User: The target is an antitoxin SocA-like Panacea domain-containing protein from a marine sediment metagenome, and the design is an 89-residue minibinder.

Target sequence: MILEKLKNMIIYLIKRLDGVLSVKLNKLLWYCDFLHFKETSVSITGTQYVRLKYGPVPDNYERITSIMQPELLDEDEIEFDTERGIVGAQFTALVEPDKSLFSEKEMEVMNFIADTFRNYTSTEIKNKSHQETAYKKCEDGDIMSYEYAKDLSLSLIA

Starting design: GSGSGESDPRVAEAVELALEALESKNIQAFLNSPELANLSEEELEQFVERLKEIADGTNNDEFRMRVEEFIYAIKKRWKEYQEEKAAQQ

The two are predicted to dock like this:
């Protein structure tokens, strides 16, 4: 089930990182699916990603994360601008991921992406995503083509 | 505070509701609201411009990213509403 796999990839990444900002999580999801496609010619989740001004985001990301609350995810406020109150949302996962949904290769990709970006800020991962061919080859609002996954700057094999 | 007289009051109210939705973790309530559904195309454009101005006035990339993601969802939902209205004719 495509949606169930995406939900569990979200849980997996949040658990491995012990919490993650919502705006960083959506780039991690993109890197997981595109890197897996680069290595194997299939994505992990089948998710379609839209190019936005500040990087790739799963199509319907807000709907998906909303239906996961409150049972699967908790959302905490992170204040960065006291004039407006809330600037960010940090997710924590309330359940363990169903790892049986993932192959060994899929888990290897998720682990690699989480570990690679563990200490990146949201700005740093956004900037890296802007440099990727898949981002450059479309426009804001477009669904991003997996055909450019082959040009992703990351590889599992060093 | 309240508007200074250069913006449509409906647009200003929708902006405040959208920002409150971001704070309250209640984004879907705004997306499903009549306050969004009933905006004209001109009002939607003004609303989007006001959200972008608020985001651009901060030095916080995470907030700018959240606002742009929300604008995408808002435009998509508004377009669905217009298509639903047209289909009922």
């Amino acid at each position: 089930m495509i949606l169930e796999k995406l939900k569990n990839m979200i849980i997996y990444l949040i658990k491995r990182l012990d919490g993650v900002l919502s705006v960083k999580l959506n780039k991690l999801l993109w890197y997981c699916d595109f890197l897996h496609f680069k290595e194997t010619s299939v994505s992990i989740t089948g998710t379609q990603y839209v190019r936005l001004k500040y990087g790739p985001v799963p199509d319907n990301y807000e709907r998906i994360t909303s239906i996961m609350q409150p049972e699967l995810l908790d959302e905490d406020e992170i204040e960065f601008d006291t004039e407006r109150g809330i600037v960010g949302a940090q997710f924590t996962a309330l359940v363990e991921p169903d790892k049986s949904l993932f192959s060994e290769k899929e888990m290897e990709v998720m682990n690699f992406i989480a570990d690679t970006f563990r200490n990146y800020t949201s700005t740093e991962i956004k900037n890296k995503s802007h440099q990727e061919t898949a981002y450059k080859k479309c426009e804001d609002g477009d669904i991003m083509s997996y055909e450019y996954a082959k040009d992703l700057s990351l590889s599992l094999i060093a | 505070g309240s508007g200074s007289g250069e913006s449509d009051p409906r647009v200003a109210e929708a902006v405040e509701l959208a920002l409150e939705a971001l704070e309250s973790k209640n984004i879907q309530a705004f997306l499903n609201s009549p306050e969004l559904a009933n905006l004209s195309e001109e009002e939607l454009e003004q609303f989007v411009e006001r959200l972008k101005e608020i985001a651009d006035g901060t030095n916080n990339d995470e907030f700018r990213m959240r606002v742009e993601e929300f604008i995408y969802a808002i435009k998509k939902r508004w377009k669905e509403y217009q298509e639903e209205k047209a289909a009922q004719q």

How does it sit?

Reply: Mostly on its fifth helix. Binder D61 and E69 form salt bridges with target K126 and K27, while binder M65 lies against target V23, Y54, S122 and K126. All structures here, and all gains, losses and ties, are computed estimates rather than measurements. Each round mutates the best binder so far, called the parent.

User: The first round is E23→R, in the first helix, where the glutamate grazes target E77 and G85. Is predicted binding tighter, looser or the same?

Reply: About the same, so the parent stays. The arginine rests on target G85 but finds no salt bridge, which may be why reversing the charge matters little.

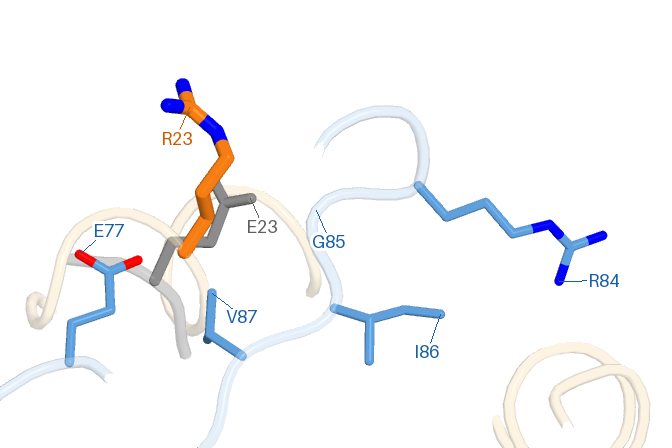
E23→R near target E77 and G85, with the old side chain gray, the new one orange and target residues blue. Only one of the repeated predictions is pictured each time, with dashes for its possible hydrogen bonds; some don't hold up in repeat predictions, and the text doesn't count them.

User: What does E68→M do to predicted affinity? This fifth-helix glutamate lies against target K53 and Y54.

Reply: It reduces it. Methionine keeps target Y54 but loses K53, whose positive charge probably favors an acidic neighbor.

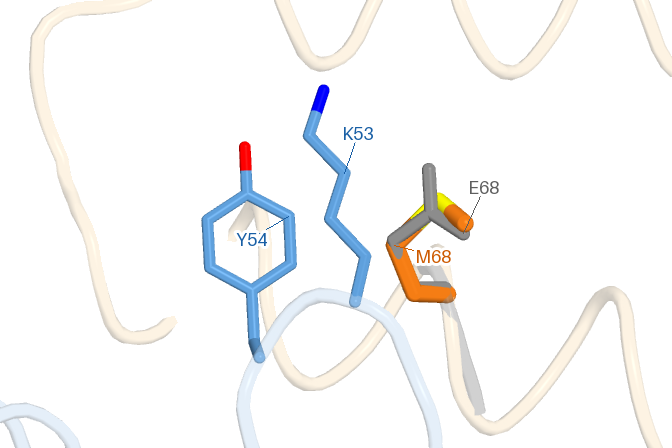
E68→M beside target K53 and Y54.

User: Besides its salt bridge, binder E69 hydrogen-bonds to target N26 and touches L52 and V57. Is E69→Y predicted to bind more tightly than the parent?

Reply: No, less tightly. Tyrosine keeps target L52 and V57 and hydrogen-bonds to the backbone of D59, Y61 and E62. That apparently cannot replace the lost bonds to target N26 and K27.

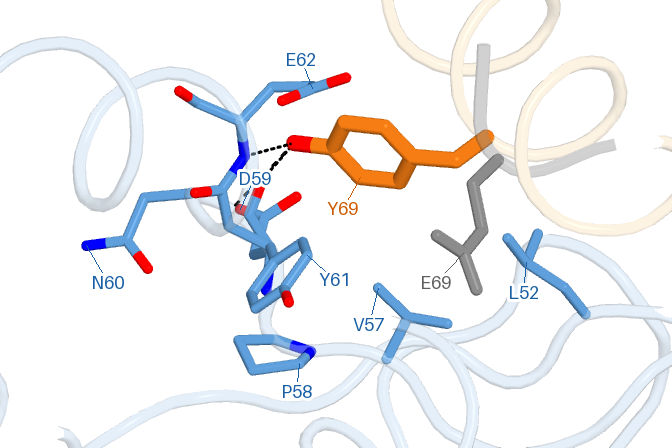
E69→Y among target L52, V57, D59, Y61 and E62.

User: Binder N60, in the loop before the fifth helix, touches target F80. What is the computed verdict on N60→I?

Reply: Tighter, and this becomes the parent. Isoleucine contacts target F80, D81 and I86, and binder T58 gains a backbone hydrogen bond to target R84. A branched hydrocarbon likely suits the oily F80 and I86 better than an amide does.

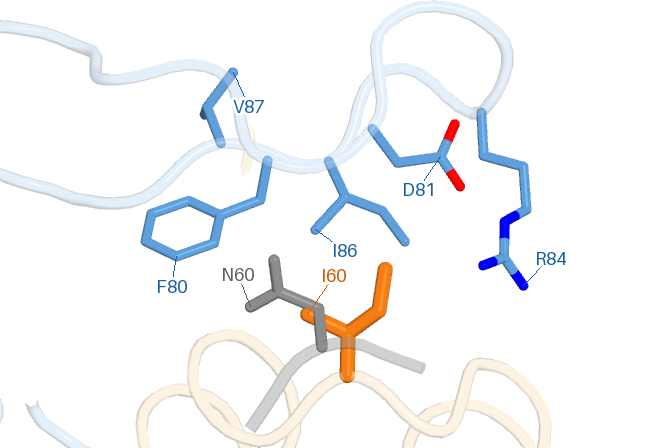
N60→I near target F80, D81, R84 and I86.

User: How does predicted affinity respond to E23→R with R64→K? The glutamate skims target E77 and G85, and the fifth-helix arginine leans on target Y54.

Reply: It rises, and both mutations carry forward. Binder R23 hardly reaches the target and K64 still leans on target Y54, so the contacts offer no explanation. The earlier tie for E23→R hints at the lysine, but that was on another parent.

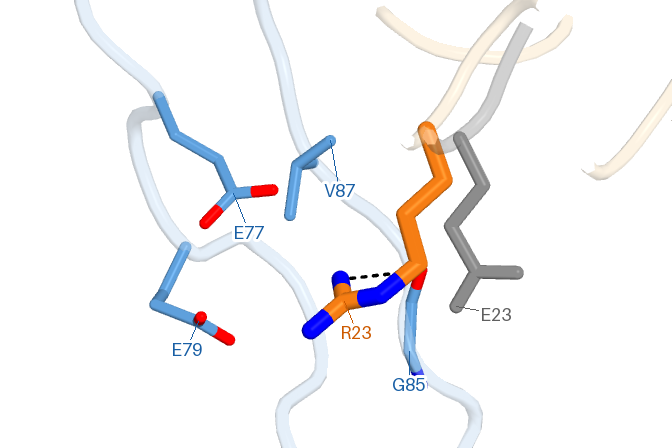
E23→R near target E77, G85 and V87.

User: Do K64→R and R66→Y together bind more tightly in the model? Binder K64 touches target Y54, while R66 touches target V23 and G88 and hydrogen-bonds to the V87 backbone.

Reply: No, less tightly. Binder R64 keeps target Y54, and the tyrosine covers target V23, V87, G88 and A89 without the backbone bond. The binder's E69 also loses its salt bridge to target K27. Either mutation could be responsible.

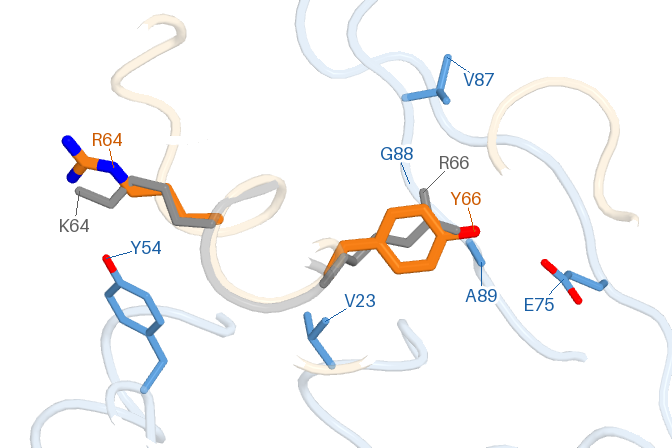
R66→Y and K64→R with target V23, Y54, V87, G88 and A89.

User: E68→D shortens the binder acid lying against target K53 and Y54. Is the prediction tighter, looser or the same?

Reply: About the same, so the parent keeps E68. Aspartate hydrogen-bonds to the backbone of both target residues and still touches Y54. Set beside the methionine result, this suggests that acidity matters more than length here.

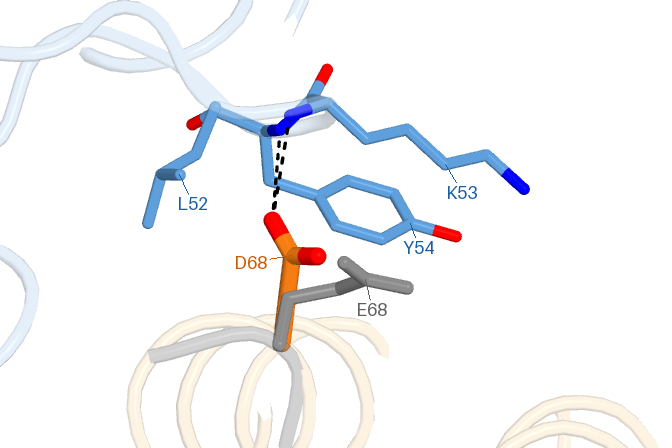
E68→D beside target L52, K53 and Y54.

User: What do Q28→N, K64→E and M65→L do to computed affinity? Binder Q28, in the second helix, touches target S66, K64 touches target Y54, and M65 spans target V23, Y54, S122 and K126.

Reply: They reduce it sharply. The asparagine nearly loses target S66, the glutamate hydrogen-bonds to Y54, and the leucine keeps all four neighbors. Binder D61 loses its salt bridge to target K126, which may contribute, but this round cannot separate the mutations.

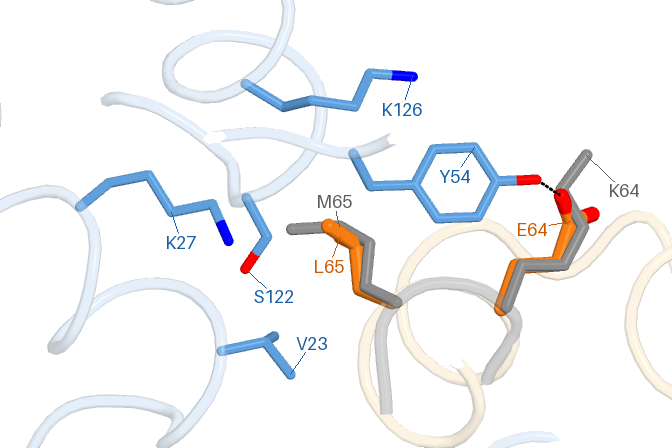
M65→L and K64→E with target V23, Y54, S122 and K126.

User: Is M65→L alone, amid those same four target residues, predicted to bind more tightly than the parent?

Reply: No, far less tightly. Here leucine reaches only target V23 and Y54. Both leucine variants lose the bridge from binder D61 to target K126, so the longer, unbranched methionine may help seat this end of the helix.

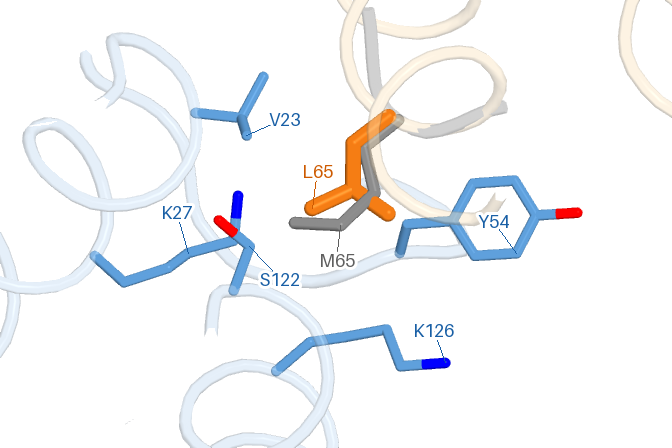
M65→L among target V23, Y54, S122 and K126.

User: What is the modelled verdict on Q28→T, D56→Y and E62→M? Binder Q28 touches target S66, and D56, in the fourth helix, brushes target K53 and Y54. Binder E62 contacts target L21 and F80 and hydrogen-bonds to S122.

Reply: Looser. Threonine hydrogen-bonds to target S66, and tyrosine bonds to K53 while lying against Y54. Methionine touches target F80 and S122 but gives up L21 and the hydrogen bond, a possible cost that is not isolated here.

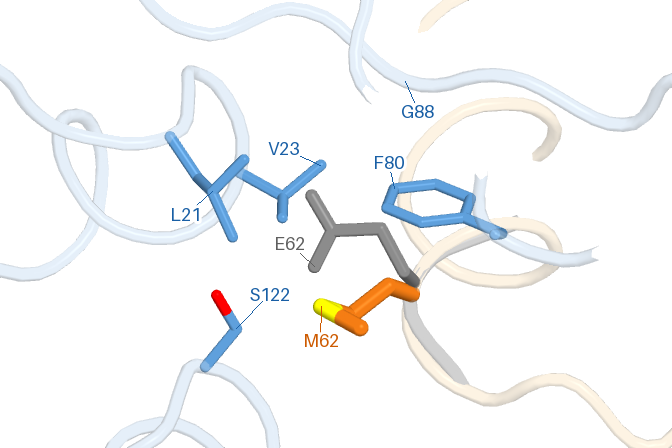
E62→M near target L21, F80 and S122.

User: And what does E62→I alone do to expected affinity, replacing that same partner of target L21, F80 and S122?

Reply: It lowers it. Isoleucine contacts target L21, V23 and F80 but cannot hydrogen-bond to S122. As with methionine, binder D61 stops packing against target T123. The site seems to prefer a polar tip despite its oily surroundings.

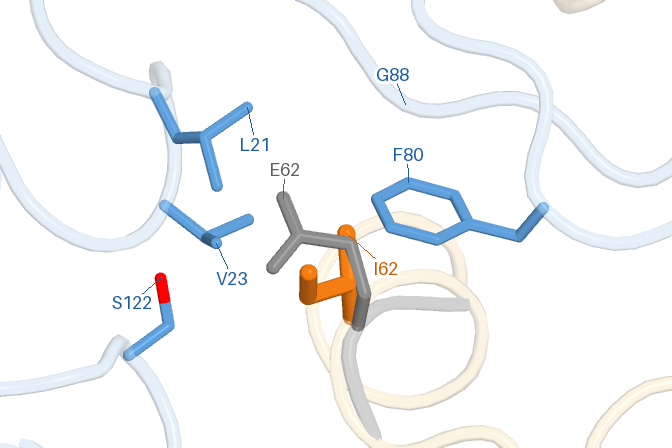
E62→I near target L21, V23, F80 and S122.

User: Binder R66 lies on target V23 and G88 and bonds to the V87 backbone. Does R66→N give tighter predicted binding?

Reply: No, looser. Asparagine only grazes those three, and is probably too short to make the backbone hydrogen bond.

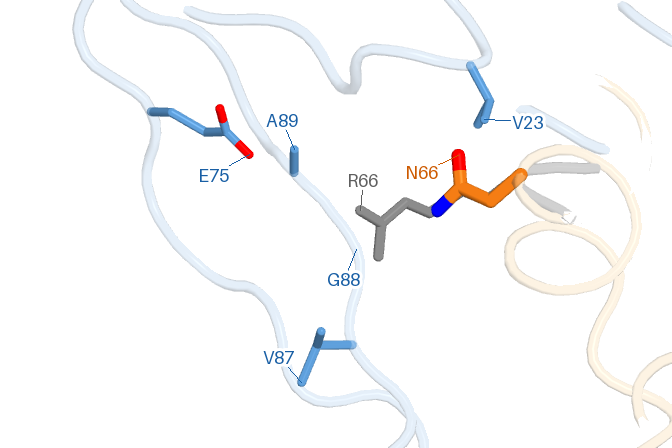
R66→N near target V23, V87 and G88.

User: How does the model judge F63→W, E69→F and E80→A, all in the fifth helix? Binder F63 touches target I86, E69 engages target N26, K27 and V57, and E80 pairs with target R63.

Reply: Much looser. Tryptophan keeps target I86, phenylalanine contacts target L52, V57, Y61 and E62, and alanine makes no lasting contact. Losing two salt bridges and the bond to target N26 is a plausible cause, consistent with E69→Y, though the mutations' shares are unknown.

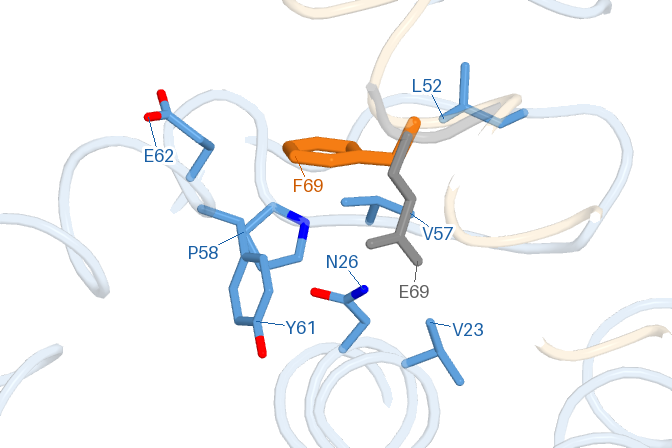
E69→F among target N26, L52, V57, Y61 and E62.

User: What do K25→L, D56→E and G57→D do to predicted affinity? Binder K25, in a loop, touches target E75 and hydrogen-bonds to its backbone. Binder D56 skims target K53 and Y54, and G57 skims target R84.

Reply: They raise it, and all three join the parent. Leucine spreads across target E75, D76, E77 and A89. The longer acid at 56 forms a salt bridge with target K53 and a hydrogen bond with Y54, while binder D57 stays at the fringe of target R84. The first two look likelier contributors, but none is tested alone.

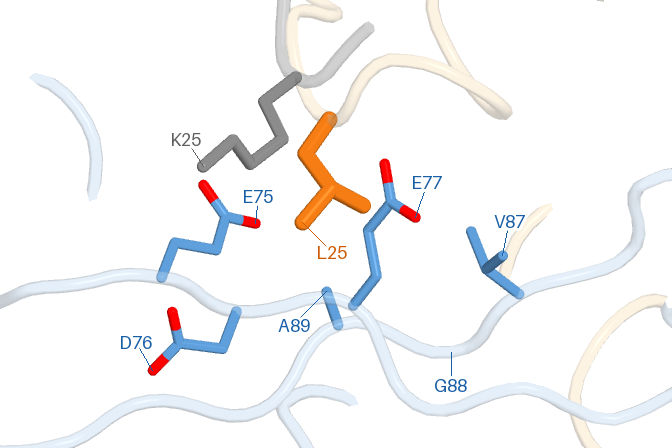
K25→L against target E75, D76, E77 and A89.

User: Are R66→F and A73→R together expected to bind more tightly than this parent? Binder R66 bonds to the target V87 backbone, and A73, further along the helix, touches target E62.

Reply: No, less tightly. Phenylalanine merely brushes target V23, and the new arginine touches target E62 without a salt bridge. Every replacement of binder R66 loses the backbone bond, making that a suspect, though A73→R may contribute.

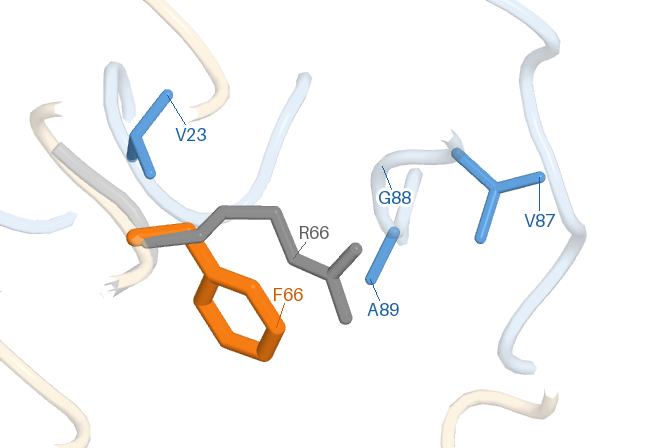
R66→F near target V23, V87, G88 and A89.

User: Is predicted binding tighter, looser or the same with I60→M and A73→D? Binder I60 rests on target F80 and I86, and A73 on target E62.

Reply: Looser. Methionine keeps both neighbors and adds target D81, while aspartate puts a negative charge beside target E62. Repulsion is a reasonable guess, but the methionine cannot be cleared.

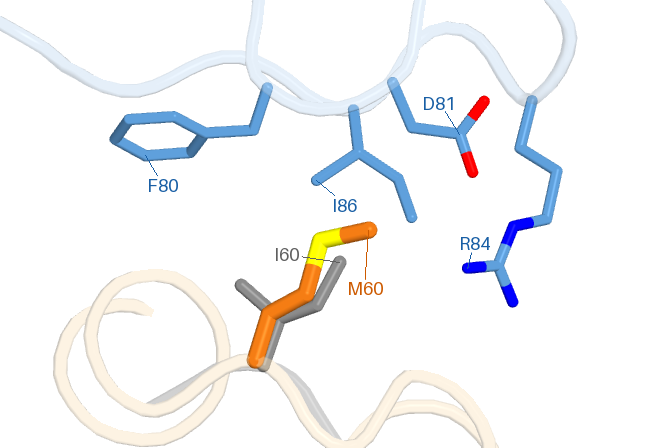
I60→M near target F80, D81 and I86.

User: Which design is best overall?

Reply: The one carrying E23→R, K25→L, D56→E, G57→D, N60→I and R64→K. It is predicted to bind far better than the start, with a confidently modelled interface.

Final design: GSGSGESDPRVAEAVELALEALRSLNIQAFLNSPELANLSEEELEQFVERLKEIAEDTNIDEFKMRVEEFIYAIKKRWKEYQEEKAAQQ

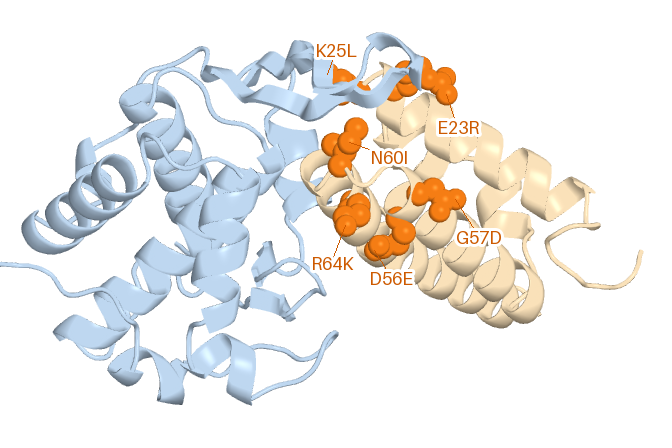
The final complex, with the target pale blue, the binder pale orange and side chains that differ from the start as orange spheres.

User: What does this target want from a binder?

Reply: The predictions favor a fifth helix with methionine at 65, against target V23, Y54, S122 and K126, surrounded by polar partners. These are binder D61 for target K126, E62 for target S122, R66 for the target V87 backbone, an acid at 68 near target K53, and E69 for target N26 and K27.

They also favor isoleucine at binder position 60, on target F80 and I86. Binder L25 along the target's E75 strand, E56 beside target K53 and K64 against target Y54 are supported only in combination with other mutations.

The predictions argue against leucine at binder position 65, a short side chain at 66, and hydrophobic or aromatic replacements for the acids at 62, 68 and 69. Less certainly, they discourage rings at 66 and charge at 73. Extra packing here generally fails to repay a lost salt bridge or hydrogen bond on the fifth helix.